The target is a SKP1 component POZ domain-containing protein from the ananassae subgroup.

Target sequence: MSLTPDDCEEPKFVQLKTCEGFIHDVETCLVEQMGTVRDMLLLECSDSTDVIPLAKIEWWIMKMVIHWCRLVQDNSAQKEARDRSSMFIELLEEAKGDDEVVFQLLLAANYLNVESLLDAGTQYLADAITTCGSAEEIRNRFNLQNDIPSDEYEP

Starting binder sequence: MIEISIAILTRIFRRLGDGDEEEFEEEFRDFAREFPRDGDESPVEYFRKLLRKLIEFYIRKIEK

Modelled complex:
């Protein structure tokens, strides 16, 4: 328990239930970054012990979103803030995530309205495009050549 | 789902730092109408399809 007086009158955690039925106990300071969840809490007139269902979010994506929110929270407490692009790359490397993970994170961030994650993920994809030196490099980076019927099936 | 994907793709396009967002949104909505989401397609698969179109759009602009 924190040793600060009476700062625990409200719950410190919110329970988020993923589509599989897994429940995540998430600190309220992290939930504040999830606009969708924050709005749901504001609209409920019940105490905060209710479980908030997130029917479109898988448990492993929820873990990554929570971890991202924690990185953002910790970064905001530091005098010299880290670049969010580097934080996003760190998130992906820790999870050994590929582009599909990025896509799922972006869809989840949009659903949960996590603006910082939307910004970082879209920047990541934009950087992946702009750091390529040619159209051929871009096509290779995103596997647009032979696995995609764009030039073999299109008239 | 189209609106969600276009919103995300517009953010990506904005970060590419080049061009008219209104032109992009209109052209991309036309692409999305021509290639609608298949009933069996997952949201991620559909997003990947639209991202590919965004990349092809971008490549056309830089090859000019």
């Amino acid at each position: 328990m924190s040793l600060t007086p009476d700062d625990c009158e409200e719950p410190k955690f919110v329970q988020l239930k993923t589509c599989e039925g897994f429940i995540h106990d998430v600190e309220t300071c992290l939930v504040e970054q999830m606009g969708t969840v924050r709005d749901m809490l504001l609209l409920e007139c019940s105490d905060s012990t209710d479980v908030i269902p997130l029917a479109k979010i898988e448990w492993w994506i929820m873990k990554m979103v929570i971890h991202w929110c924690r990185l953002v929270q910790d970064n905001s407490a530091q005098k010299e803030a880290r670049d969010r692009s580097s934080m996003f790359i760190e998130l992906l490397e820790e999870a050994k995530g590929d582009d599909e993970v990025v896509f799922q994170l972006l869809l989840a961030a949009n659903y949960l309205n996590v603006e910082s994650l939307l910004d970082a993920g879209t920047q990541y994809l934009a950087d992946a495009i702009t750091t390529c030196g040619s159209a051929e490099e871009i096509r290779n980076r995103f596997n647009l050549q032979n696995d995609i019927p764009s030039d073999e099936y299109e008239p | 789902m189209i609106e969600i994907s276009i919103a995300i793709l517009t953010r990506i396009f904005r970060r590419l730092g080049d061009g008219d967002e209104e032109e992009f949104e209109e052209e991309f909505r036309d692409f999305a109408r021509e290639f609608p989401r298949d009933g069996d397609e997952s949201p991620v698969e559909y997003f990947r399809k639209l991202l590919r179109k965004l990349i092809e759009f971008y490549i056309r602009k830089i090859e000019k």

Every structure and effect here is computed, so each verdict reflects a prediction and not an experiment.

The first design, Arg15Lys + Glu56Arg, is predicted to boost binding. In the binder's first helix, Lys15 keeps arginine's salt bridge to target Asp119 and still lies against Thr122, Gln123 and Ala126. In the third helix, Glu56 had no steady partner, whereas Arg56 reaches target Leu144 and pairs with Asp147, as binder Arg52 now does too. Reversing the charge beside this acidic loop probably helps, though neither substitution is tested alone. This design becomes the template.

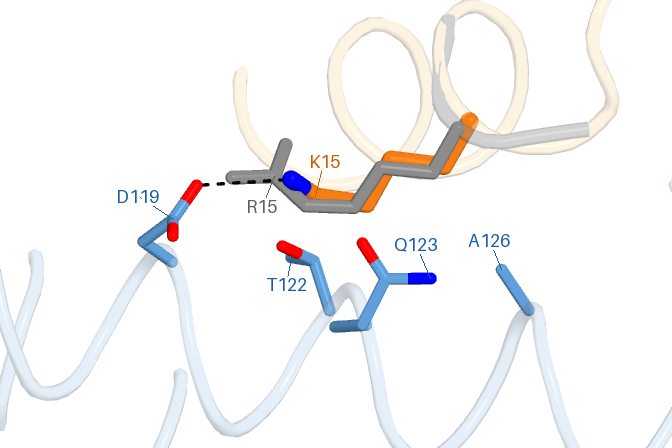
Arg15Lys beside target Asp119, Thr122, Gln123 and Ala126, with the old side chain gray, the new one orange and target residues blue. Dashes in these pictures mark polar contacts in a single prediction; the description keeps to bonds found in a majority of the models.

Lys15Glu + Phe31Val + Phe35Tyr + Arg52Asn gives a poorer predicted binder. Glu15 puts a negative charge near target Asp119 and forfeits that salt bridge, a plausible cause. Asn52 keeps only target Leu144, losing Asp147 and the backbone hydrogen bonds to Phe142 and Asn143. Binder positions 31 and 35 also let go of the target's tail around Tyr153.

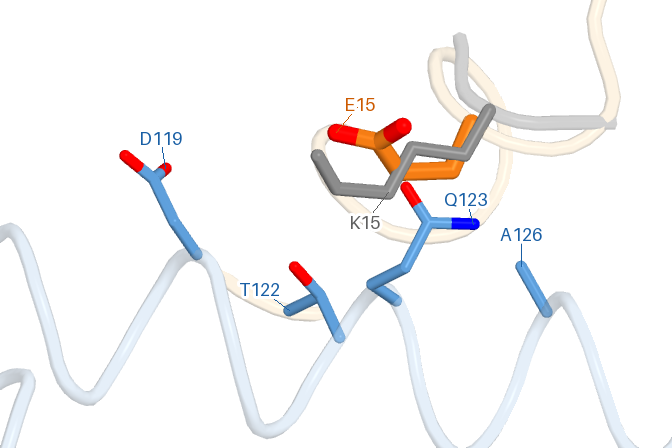
Lys15Glu with target Asp119, Thr122, Gln123 and Ala126.

Leu16Ile + Phe31Trp + Phe35Asn + Arg60Ile leaves predicted binding about the same, and the template stays. Ile16 preserves leucine's hydrophobic contact with target Ala126 and Ile129 and adds Thr130. Binder position 60 has no steady partner either way. Positions 31 and 35 again release the target's tail, which suggests that those contacts contribute little.

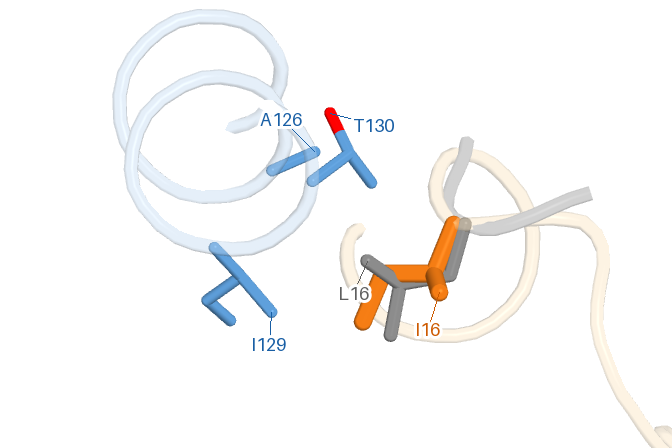
Leu16Ile with target Ala126, Ile129 and Thr130.

With Lys15Tyr + Phe31Val + Phe35Trp + Phe47Gly, predicted binding diminishes sharply. Tyr15 covers the same target residues as lysine but cannot form the salt bridge to Asp119. Gly47 strips a ring from the binder's third helix and only grazes target Phe103, which also loses binder Val44, Arg48 and Leu51. Glycine leaves a gap and tends to destabilize helices, so the loosening of this hydrophobic patch may explain much of the drop.

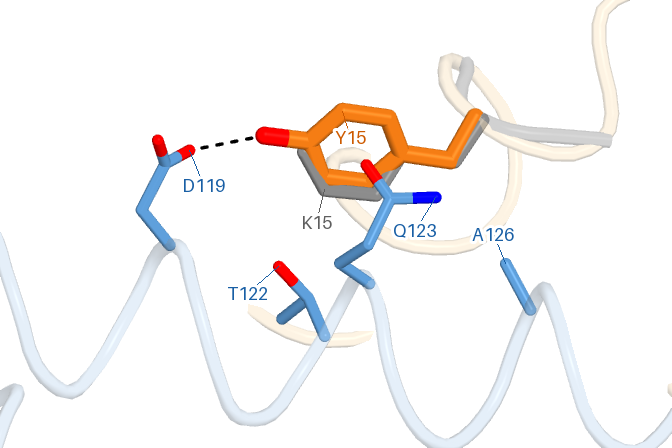
Lys15Tyr with target Asp119, Thr122, Gln123 and Ala126.

Ile8Phe + Ile55Trp is also a far poorer predicted binder. Phe8, in the first helix, retains target Leu106, Leu107 and Asn110 and adds Phe103 and Leu118. Trp55 meets the same target Ile129, Phe142 and Leu144 as isoleucine did, while binder Arg56 slips off Leu144. These contacts do not explain so large a loss, but one or both rings may be too bulky for the space.

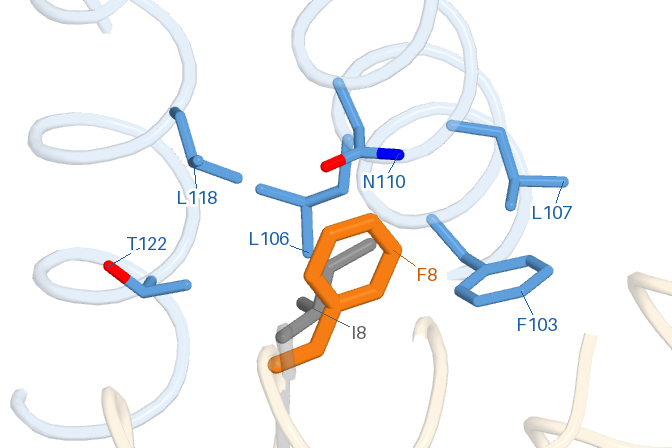
Ile8Phe among target Phe103, Leu106, Leu107, Asn110, Leu118 and Thr122.

Arg56Trp + Glu63Trp is predicted to diminish binding. Trp56 trades target Leu144 and the Asp147 salt bridge for contact with Arg139 and Ile148. Near the binder's C-terminus, Trp63 still touches target Ala135 but loses glutamate's salt bridge to Arg139. This edge of the site appears to prefer complementary charges to large aromatic surfaces.

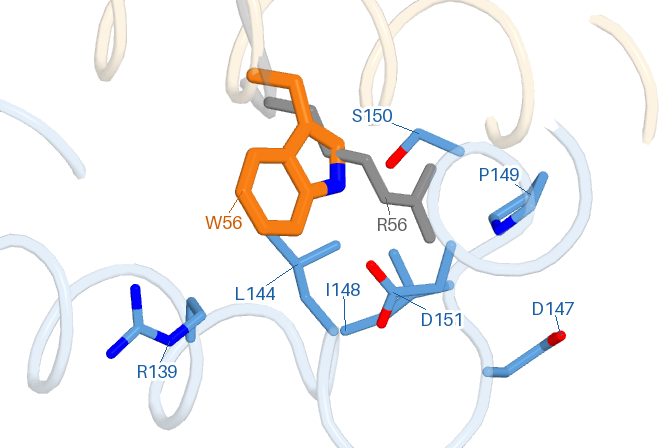
Arg56Trp near target Arg139, Leu144, Asp147 and Ile148.

Predicted binding also diminishes with Phe35Leu + Phe47Pro. Leu35, in a binder loop, gives up only a faint contact with the target's tail. Pro47 touches target Phe103 and Leu107, but proline lacks the backbone hydrogen-bond donor that a helix needs. Distortion of the third helix could explain why binder Val44 leaves Phe103 and Arg52 loses its hydrogen bond to target Asn143.

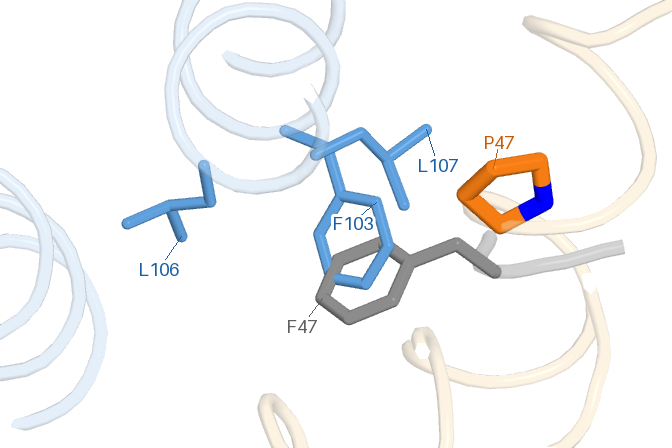
Phe47Pro with target Phe103, Leu106 and Leu107.

Arg11Thr + Lys15Val + Pro43Val + Arg52His yields a poorer predicted binder. Thr11 keeps only target Thr122 and Val15 only Ala126, so the first helix no longer pairs with Glu115 or Asp119. His52 retains target Leu144 and the Phe142 backbone but loses Asn143 and Asp147. Val43 sits more firmly against target Leu107, evidently without making up for the combined losses.

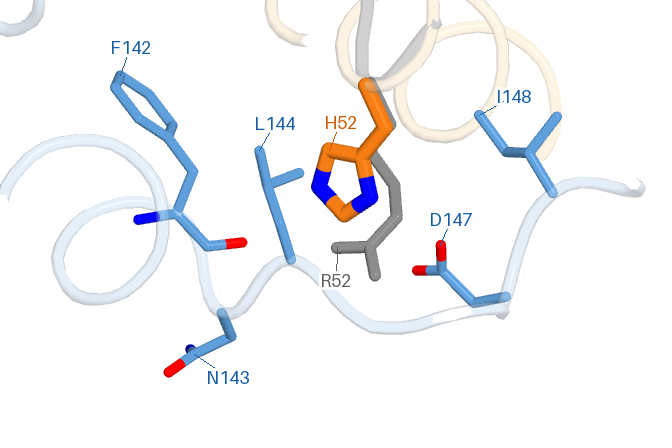
Arg52His with target Phe142, Asn143, Leu144, Asp147 and Ile148.

Ile4Glu + Ile8Leu + Leu51Phe + Ile55Val produces a better predicted binder. Glu4 only brushes target Asn110, which isoleucine rested against, and Leu8 keeps target Leu106, Leu107 and Asn110. The largest change is in the third helix: Leu51 reached only target Phe103, but Phe51 spans Phe103, Leu125, Ile129 and Phe142. One turn away, the smaller Val55 holds Phe142 and Leu144 and may make room for the ring. Better filling of this hydrophobic groove is a likely reason, and all four substitutions enter the template.

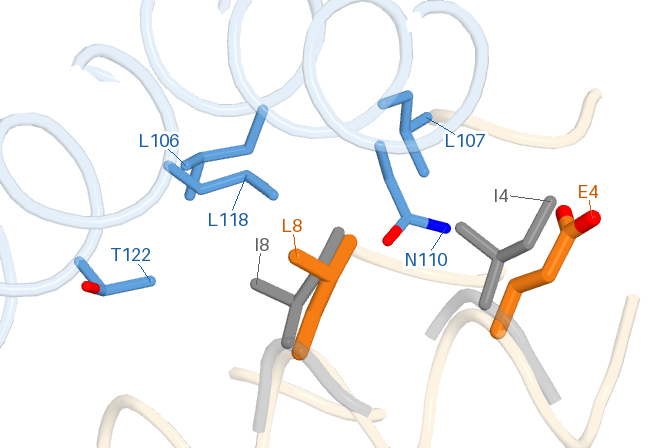
Ile8Leu and Ile4Glu with target Leu106, Leu107, Asn110, Leu118 and Thr122.

Phe51Leu + Arg52Tyr is predicted to diminish binding. Leu51 retreats to target Phe103 alone, giving up Leu125, Ile129 and Phe142. Tyr52 lies against target Phe142 and Leu144 without arginine's backbone hydrogen bonds or its Asp147 salt bridge. The result fits a need for the ring at binder position 51, though the two substitutions are not separated.

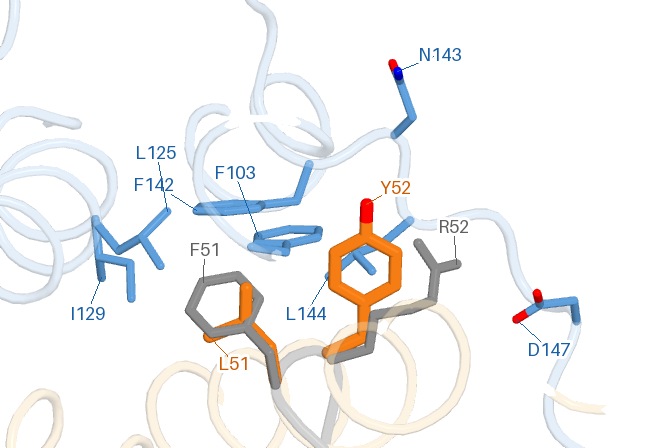
Arg52Tyr and Phe51Leu with target Phe103, Leu125, Ile129, Phe142, Leu144 and Asp147.

Pro43Ala + Arg52Glu makes little difference to predicted binding and is not kept. Ala43, like proline, makes only glancing contact with target Leu107. Glu52 keeps target Leu144 but loses the backbone hydrogen bonds and the Asp147 salt bridge. Since even a charge reversal is tolerated, Arg52's polar contacts look dispensable here, and the earlier losses involving this position may owe more to the accompanying substitutions.

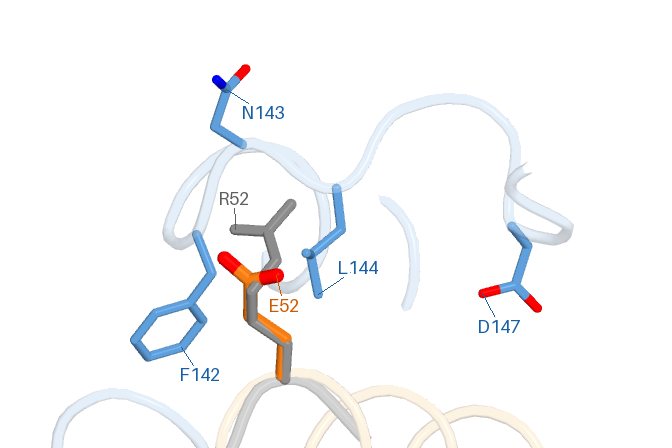
Arg52Glu with target Phe142, Asn143, Leu144 and Asp147.

Predicted binding holds roughly steady with Arg11Lys + Lys64Glu, so the template is unchanged. Lys11 still touches target Thr122 but lacks arginine's salt bridges to Glu115 and Asp119. The binder's terminal residue has no steady partner with either charge. Arg11's bridges therefore seem nonessential, at least while a positive charge remains there.

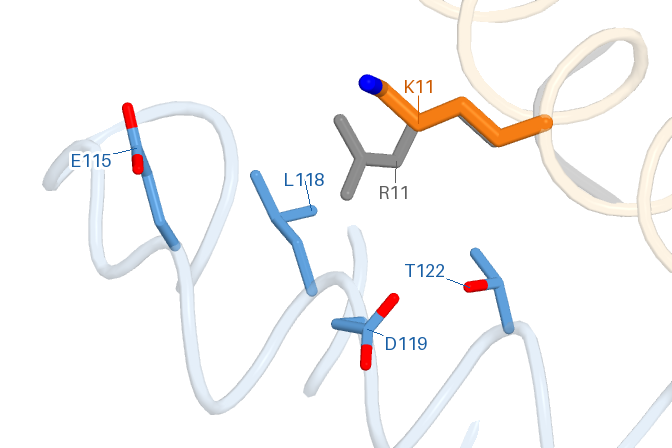
Arg11Lys with target Glu115, Leu118, Asp119 and Thr122.

Lys15Tyr + Phe51Pro is a much poorer predicted binder. The complex cannot be modelled reliably, so the new contacts are unknown. Tyrosine removes the charge that paired with target Asp119, while proline removes the ring from the groove and probably disrupts the third helix. Both main binding helices may therefore suffer at once.

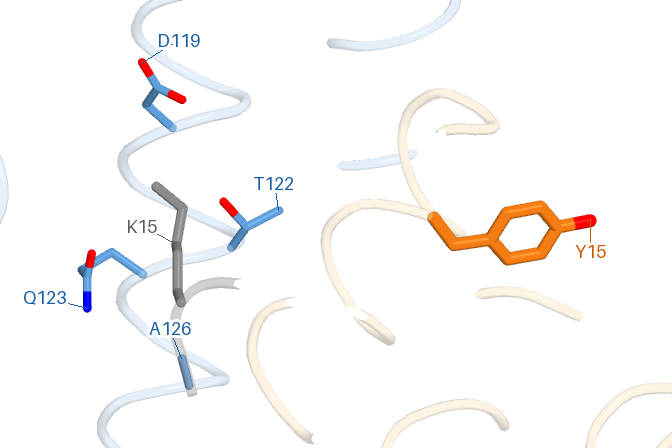
Lys15Tyr, with the variant laid onto the template's pose, beside target Asp119, Thr122, Gln123 and Ala126.

Glu34Arg + Val44Ala is predicted to boost binding. Position 34, in the binder's second helix, has no steady target contact before or after. Near the start of the third helix, Ala44 keeps target Gln104 but gives up valine's contacts with Phe103 and Leu107. The contacts do not account for the gain, although alanine's greater helix propensity or the change in overall charge might. Both substitutions join the template.

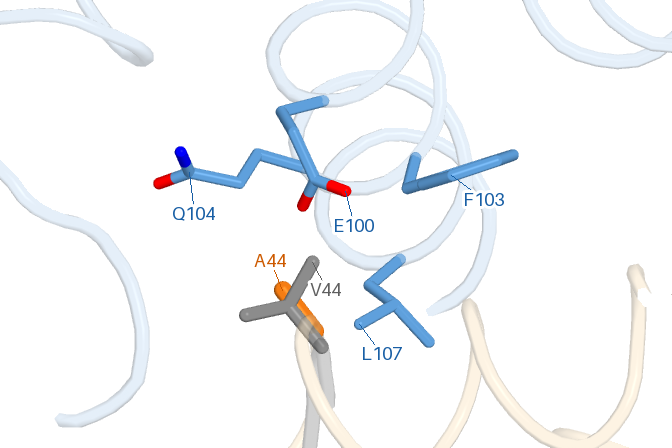
Val44Ala with target Glu100, Phe103, Gln104 and Leu107.

Phe47Leu + Lys61His has no clear effect on predicted binding and is set aside. Leu47 meets target Phe103 and Leu107 just as phenylalanine does, and binder position 61 stays out of the interface. Binder Lys15 loses a hydrogen bond to target Gln123 without evident cost. Taken with glycine and proline, this suggests that position 47 needs a sizeable, helix-compatible hydrophobic side chain, but not necessarily a ring.

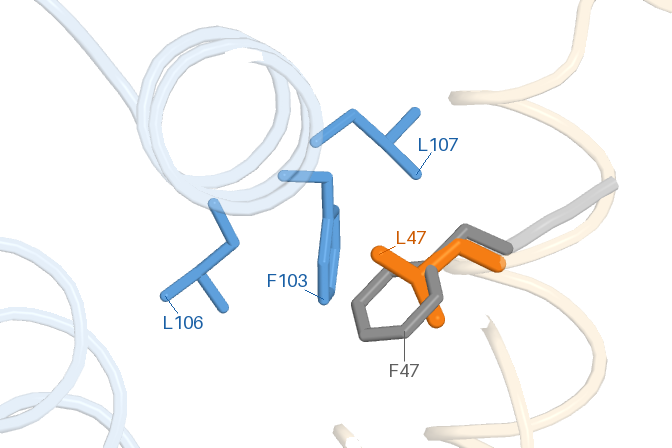
Phe47Leu with target Phe103, Leu106 and Leu107.

Ala44Phe + Phe51Lys + Arg56Ala + Ile59Leu is predicted to diminish binding greatly. Lys51 abandons the hydrophobic groove, where a charge would be costly to bury, and only skims target Glu100. Ala56 loses target Leu144 and Asp147. Phe44 adds target Glu100 and Phe103, and Leu59 adds Ala135, but these gains apparently cannot offset the emptied groove and the missing salt bridge.

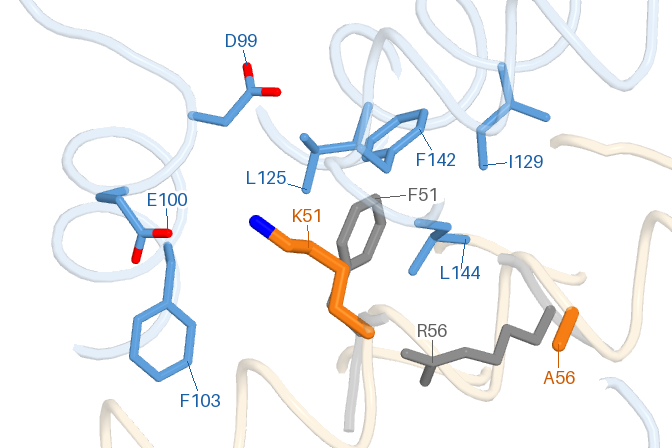
Phe51Lys and Arg56Ala with target Glu100, Phe103, Leu125, Ile129, Phe142 and Leu144.

The best design overall carries Ile4Glu + Ile8Leu + Arg15Lys + Glu34Arg + Val44Ala + Leu51Phe + Ile55Val + Glu56Arg. It is a far better predicted binder than the starting sequence, with a confidently modelled interface.

Final binder sequence: MIEESIALLTRIFRKLGDGDEEEFEEEFRDFARRFPRDGDESPAEYFRKLFRKLVRFYIRKIEK

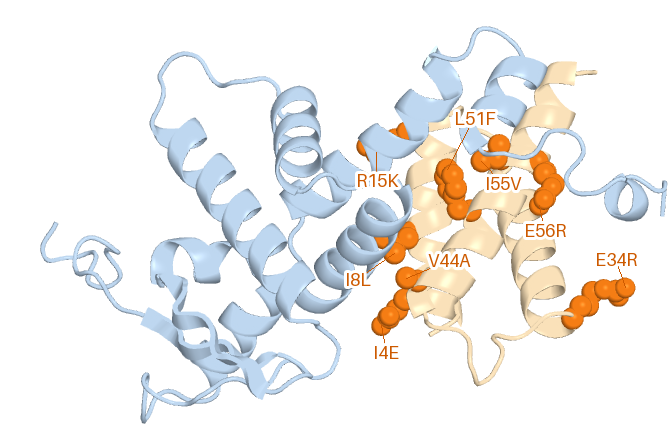
The whole final complex, with the target pale blue, the binder pale orange and the side chains that differ from the start as orange spheres.

The predictions favor a binder whose first and third helices fill the target's hydrophobic groove. Phenylalanine at binder position 51 spans target Phe103, Leu125, Ile129 and Phe142, supported by phenylalanine or leucine at 47 and moderate aliphatic side chains at 8, 16 and 55. Alanine suffices at 44. Binder Ile12, Tyr58 and Ile62 also line the interface but are never varied.

Around the groove, the favored designs match the target's charges: a positive side chain at binder position 15 for Asp119, arginine at 56 for Asp147 and glutamate at 63 for Arg139. The salt bridges from positions 11 and 52 appear less important, as does contact with the target's tail. Because substitutions always come in combinations, these assignments remain inferences. The predictions argue against glycine or proline within the third helix, a charge at 51, large rings at 8 and 55 together, and removing the charges at 15, 56 and 63.